# Design review: a minibinder against DinB

The target was the damage-inducible protein DinB from the Bacteroidota/Chlorobiota group.

Target sequence: MDQQRAHYRELFQFDLWSNRQLIKLFEREPSFEHRTACMAFVSHILTVQQIWFHKLIGDAMASELDPWAEYSVEELKLKAKNLHALWLDVIDDEESSLDMECFMSKPDGSSMQMPLWRILHHLIVHGQHHRAQVSQFLMKSGMTHSIADRPLPSDAQMTFTWNS

Starting binder sequence: MEKVEELLEKMQRLREEIESGDADPEEIARKLAEIVDIVDDEEKLQELLGGIDDPDVARSVKMRIRFRARYLVRLFKRFVA

A model of the two together, with the target as the first chain:
Amino acid sequence: MDQQRAHYRELFQFDLWSNRQLIKLFEREPSFEHRTACMAFVSHILTVQQIWFHKLIGDAMASELDPWAEYSVEELKLKAKNLHALWLDVIDDEESSLDMECFMSKPDGSSMQMPLWRILHHLIVHGQHHRAQVSQFLMKSGMTHSIADRPLPSDAQMTFTWNS
Amino acid sequence: MEKVEELLEKMQRLREEIESGDADPEEIARKLAEIVDIVDDEEKLQELLGGIDDPDVARSVKMRIRFRARYLVRLFKRFVA
């Protein structure tokens, strides 16, 4: 695996870990102020990953999915796992180049193209953007969170503490 | 190009059959095996792509076919689990 693929693999491992930390919080805490909004942002992160995957493979589901559909904790667990596996298949595919142009259709029937790495990059930036929104809603709910000393996927921990 | 489009449509229909939940697993397995046999055979795949003049488009279509096949395999594994 070349260096660029190794970096995207690590970024998507972080994406999975961070989404799972929030999903575990939602499972553990069934009720708190703004919980619905927090869950909607995590649902949106995963659904946008799903939409882009179906755009990449030219599948009609890309236009059928609601980017703001609501999902249960159990559905989010399954989506996070399945989407991670799908995107790792893309990242780990040595027969394609990350610089390869991907030709895709927009909902209005027009076409777009971009290199594969730009799709991967967008998904990472998009996910982090919305997790920052979740962080703000958690603070509004009277909760703080922190990442432990080692923010690597295998060693990283995120804690959630109610403010007194 | 028509043969590639036929394969892509076949893959789309198979995805819909798996997601419907109504299909016979043995019938799905047979259809998936036919698709995988094509996708894993480089000569057959190049023959399908040979009608595409633009090499950048051909590479993109090849990628689409390969990722669709992997996606279908993953869906089928979940369907029969």

Every structure and binding outcome described here was computed rather than measured.

## The acidic patch and the strand edge

The first step, R66G, gave a variant predicted to bind about as well as the starting design, which remained the parent sequence. On binder helix 4, R66 had formed salt bridges with target D93 and E95, whereas glycine made no lasting contact. New hydrogen bonds elsewhere, from binder Q12 to target D59 and A60 and from binder Y71 to target H54, may have offset the loss.

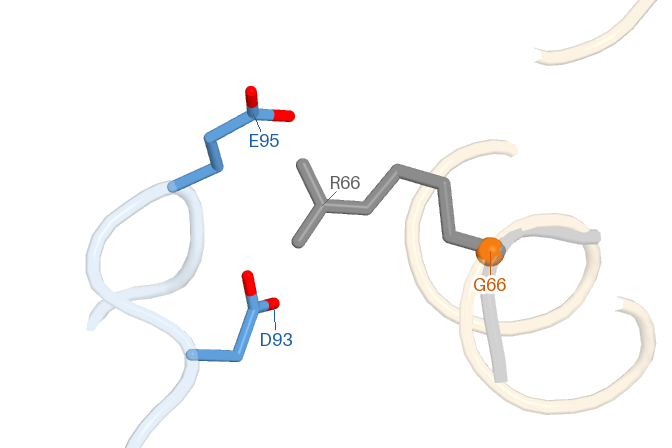
R66G beside target D93 and E95, with the old side chain in gray, the new one in orange and target residues in blue. The close-ups each come from a single predicted structure, whose polar contacts are dashed; the discussion ignores those that don't recur across predictions.

V57R was a stronger binder in the prediction and became the parent sequence. Both valine and arginine at this helix 4 position rested against F103, on a target strand, so the contacts did not explain the gain.

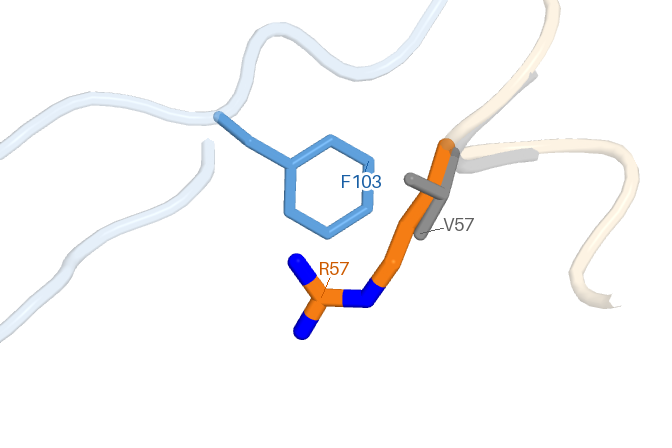
V57R beside target F103.

For D56E, binding was expected to hold, and the substitution was not kept. The longer side chain still touched target F103 and now reached target E101, at the price of bringing negative charges together. Added packing and repulsion may have cancelled out.

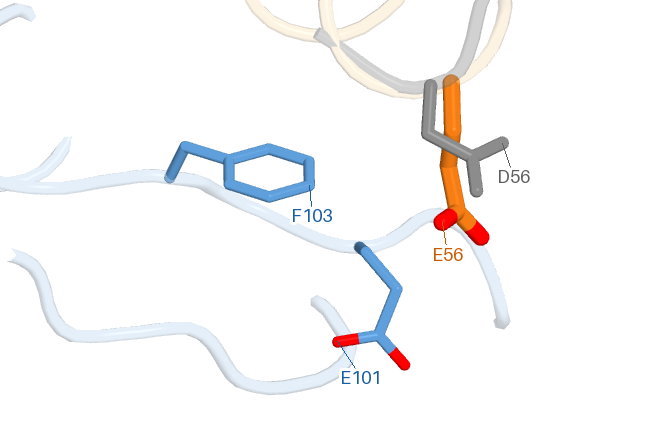
D56E with target E101 and F103.

## The polar margins

Variant R74Y/R78N behaved as a compromised binder in the model and was dropped. On helix 4, binder R74 had touched target A85 and paired with D89; tyrosine instead lay against target N82 and L86, hydrogen-bonding to N82. Binder R78 had also reached target N82, but the shorter asparagine found no stable partner. Either substitution could have caused the decline.

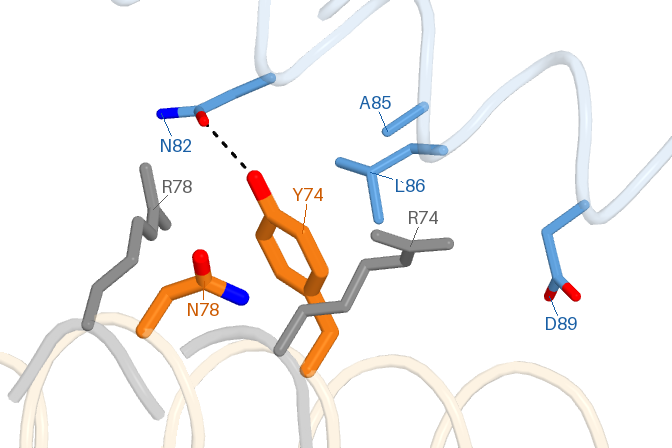
R74Y/R78N with target N82, A85, L86 and D89.

R15H, on binder helix 1, was predicted to be about as effective as the parent sequence, which stayed unchanged. Arginine had lain against target D59 and M61 and formed a salt bridge with D59, while histidine only grazed them. That charge pair therefore seemed dispensable.

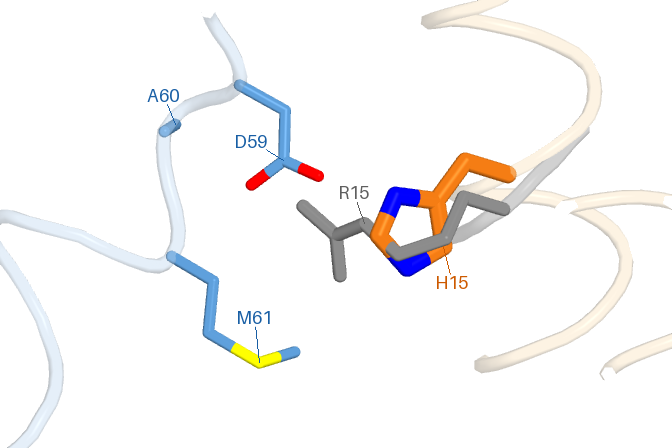
R15H near target D59, A60 and M61.

With R70K, the model expected little change in binding, and arginine was retained. Lysine preserved the salt bridge from helix 4 to target D93 and the contact with D89, losing the hydrogen bond to the D89 backbone. A long, positively charged side chain appeared sufficient beside these acids.

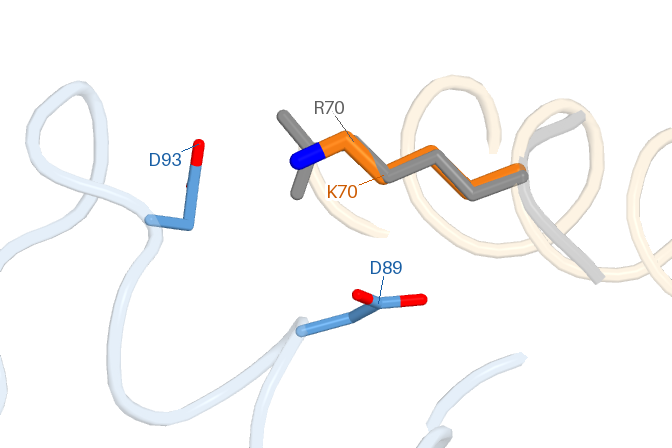
R70K with target D89 and D93.

## The hydrophobic centre and its borders

Variant S60H/M63F behaved as an improved binder in the prediction, and both helix 4 substitutions were carried forward. Histidine kept serine's hydrogen bond to the target F103 backbone, added another to the target L56 backbone and touched C102. Phenylalanine retained methionine's contacts with target L56 and M100 and extended to V90 and S96. The rings plausibly filled this largely nonpolar area more completely, although the step did not separate their contributions.

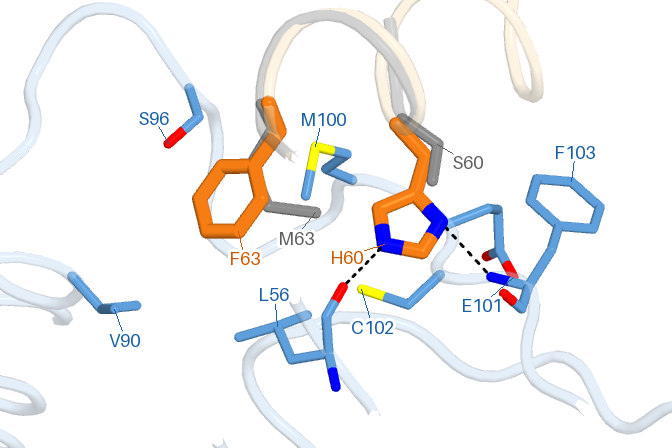
S60H/M63F among target L56, V90, S96, M100, C102 and F103.

F67V/R74I was modelled as a stronger binder and became the new parent sequence. Binder F67 had lain against target D89, V90 and D93, whereas valine met target F53 and I57, greasier partners that should suit a nonpolar side chain. Binder R74, by then touching target A85 and L86 without a salt bridge, gave way to an isoleucine that only brushed L86. Binder R68 also gained a hydrogen bond to the target I57 backbone. Helix 4 may have seated better, but neither substitution could be credited alone.

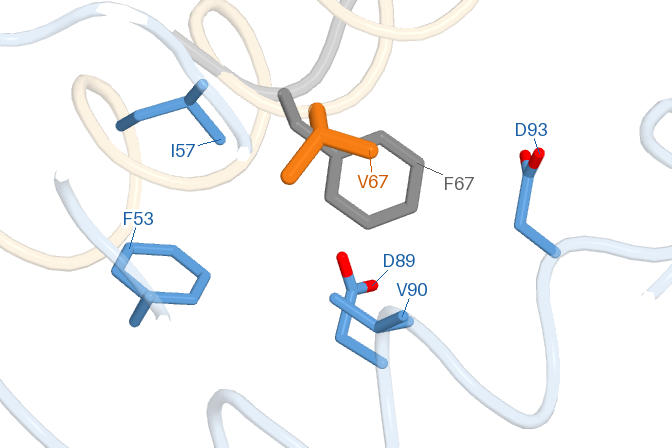
F67V with target F53, I57, D89, V90 and D93.

For R70V/Y71L, binding was expected to fall sharply, and the pair was discarded. Binder R70 had formed salt bridges with target D89 and D93, while binder Y71 had nestled among target F53, H54, I57 and L86 and hydrogen-bonded to H54. The variant could not be placed reliably on the target, leaving its contacts unknown. Removing the charge and the aromatic ring together was a plausible cause.

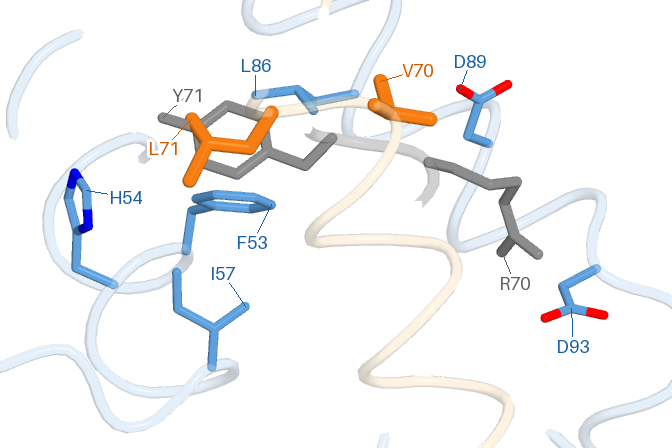
R70V/Y71L with target F53, H54, I57, L86, D89 and D93.

Variant D54N behaved much like the parent sequence in the model and was not adopted. This binder loop residue had only skimmed target F103, and asparagine made no persistent contact, so the charge there probably mattered little.

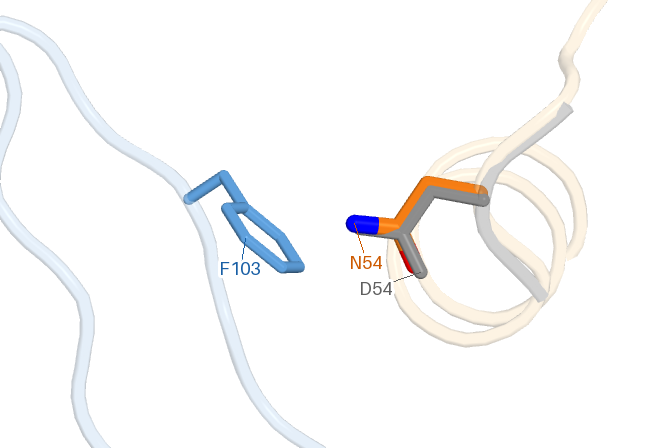
D54N near target F103.

V67S/R70L was a far weaker predicted binder and was rejected. Serine gave up valine's packing against target F53 and scarcely reached I57. Leucine still touched target D89 but could not form arginine's salt bridges with D89 and D93. The pair put a polar group against a nonpolar patch and a nonpolar group against acids, and either mismatch could have been costly.

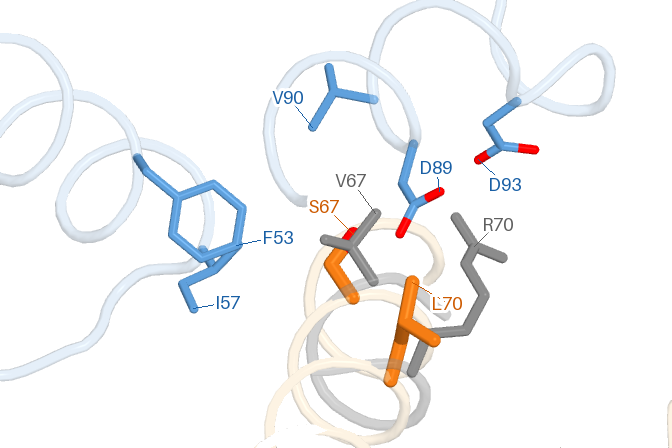
V67S/R70L with target F53, I57, D89, V90 and D93.

For F63L, the model expected a steep fall in binding, so phenylalanine stayed. Leucine kept the contacts with target D93 and M100 but lost those with L56, V90 and S96. As a lone substitution, it tied the loss to binder position 63. Hydrophobicity was apparently not enough without reach: both phenylalanine and the original methionine had extended to target L56.

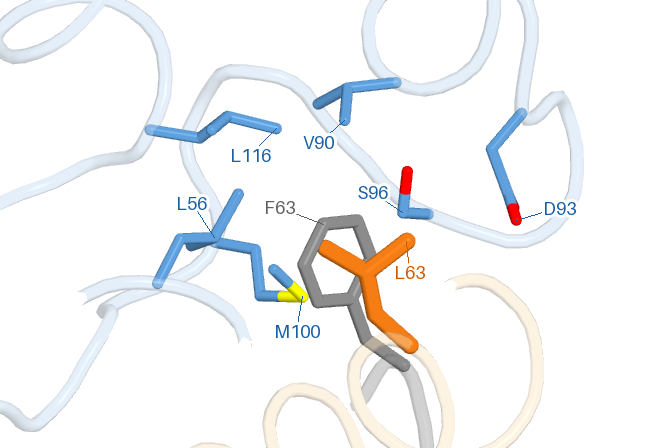
F63L among target L56, V90, D93, S96, M100 and L116.

Variant F63H/R66N behaved as a severely compromised binder in the prediction and was set aside. Histidine still met target L56 and M100 and hydrogen-bonded to S96, but no longer touched V90 or D93. Asparagine lost binder R66's salt bridges with target D93 and E95. Since R66G had been tolerated, the more polar ring at position 63 was the likelier cause, though that comparison came from an earlier parent sequence.

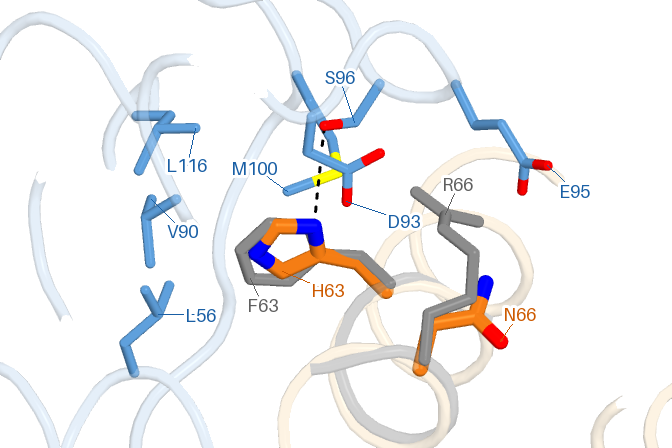
F63H/R66N with target L56, V90, D93, E95, S96 and M100.

R66D/Y71R was computed to bind much more weakly than the parent sequence, which was retained. Aspartate replaced the salt bridges of binder R66 with a negative charge close to target E95. Arginine at position 71 touched only target F53, losing tyrosine's contacts with H54, I57 and L86. Binder Q12 and R15 also stopped packing against target D59. Repulsion and poorer coverage of the hydrophobic surface may both have contributed.

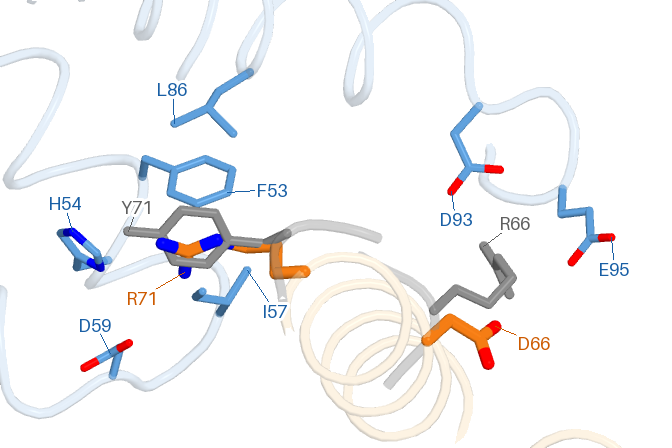
R66D/Y71R with target F53, H54, I57, D59, L86, D93 and E95.

## The exposed backbone and neighbouring side chains

For R64I, predicted binding held, and the parent sequence was unchanged. Binder R64 had hydrogen-bonded to the backbone of target K55, L56 and F103; isoleucine kept only the packing against target I57. Binder R68 also lost its salt bridge with target D59, while binder F63 gained contact with target L116. The polar bonds may have offered little net benefit, since such groups must shed water to pair.

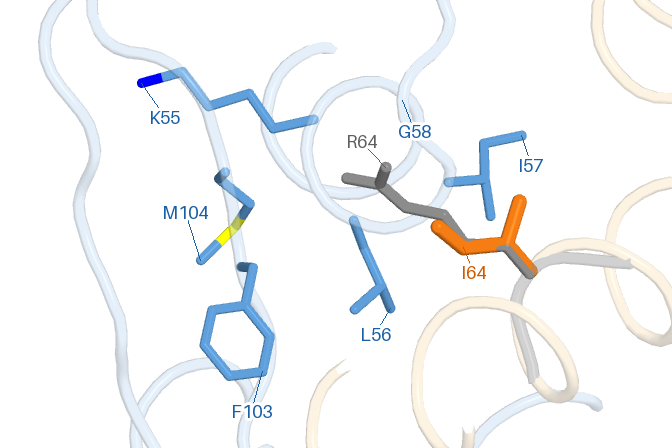
R64I with target K55, L56, I57, G58, F103 and M104.

Variant D56K/F63L behaved as a poorer binder in the model and was not kept. Lysine touched target F103 as aspartate had, and leucine again lost target L56, V90 and S96. The decline was milder than with F63L alone, suggesting some compensation from lysine. A positive charge near target E101 might have helped, but no salt bridge appeared there.

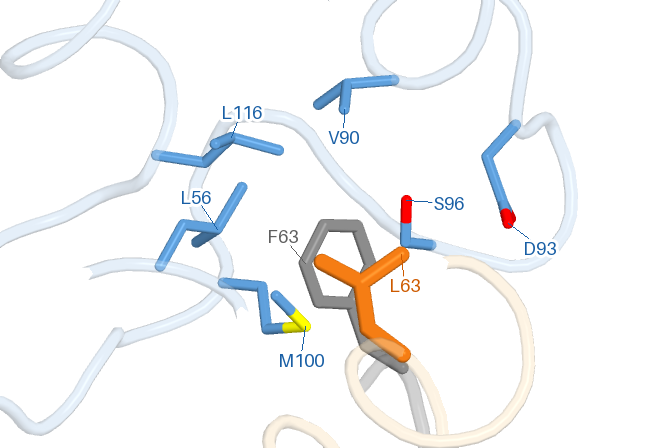
F63L with target L56, V90, D93, S96 and M100.

R68N/I74V was a weaker predicted binder and was dropped. Asparagine kept binder R68's packing and backbone hydrogen bond at target I57, but lost the bond to the G58 backbone and the salt bridge with D59. Valine gave up isoleucine's marginal contact with target L86. The greater loss of contacts pointed to position 68, although it was not isolated, and the same salt bridge had vanished harmlessly with R64I.

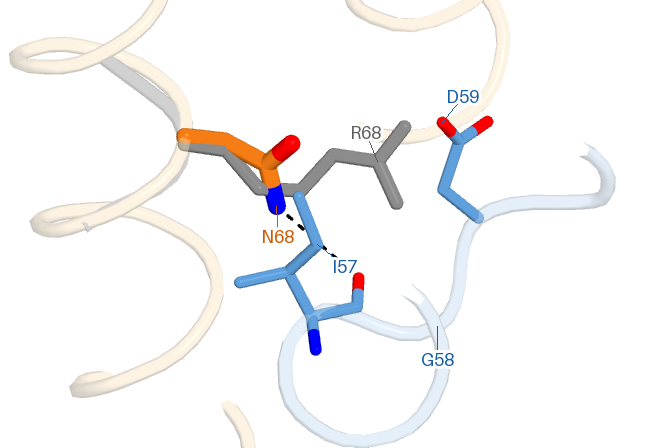
R68N beside target I57, G58 and D59.

## The interface as a whole

The best design was V57R/S60H/M63F/F67V/R74I. It was predicted to bind far better than the starting design, with a confidently modelled interface.

Final binder sequence: MEKVEELLEKMQRLREEIESGDADPEEIARKLAEIVDIVDDEEKLQELLGGIDDPDRARHVKFRIRVRARYLVILFKRFVA

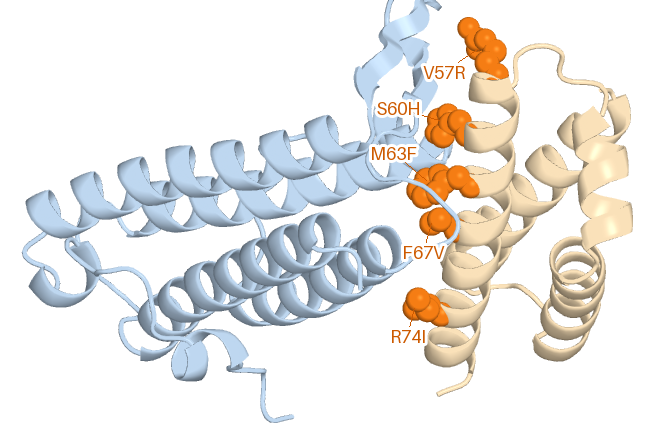
The final complex, with the target in pale blue, the binder in pale orange and side chains that differ from the start as orange spheres.

The predictions favored an interface carried by binder helix 4, with a hydrophobic centre and positive charges at its borders. The clearest preference was for binder F63, reaching target L56, V90 and M100. Paired substitutions also supported a small nonpolar V67 against target F53 and I57, an aromatic Y71 beside target H54 and L86, and H60 bonding to the target backbone. At the borders, the predictions favored binder R57 by target F103, arginine or lysine at position 70 facing target D89 and D93, and probably a long R68 reaching the target's G58–D59 loop.

Binder positions 15, 54, 56, 64 and 66 each tolerated a single substitution, even where salt bridges or hydrogen bonds disappeared. The predictions argued directly against leucine at position 63. With less certainty about the individual causes, they also disfavored R74Y/R78N and pairs that made position 63 or 67 polar, shortened R68, neutralized R70, replaced Y71 or placed an acid beside target E95.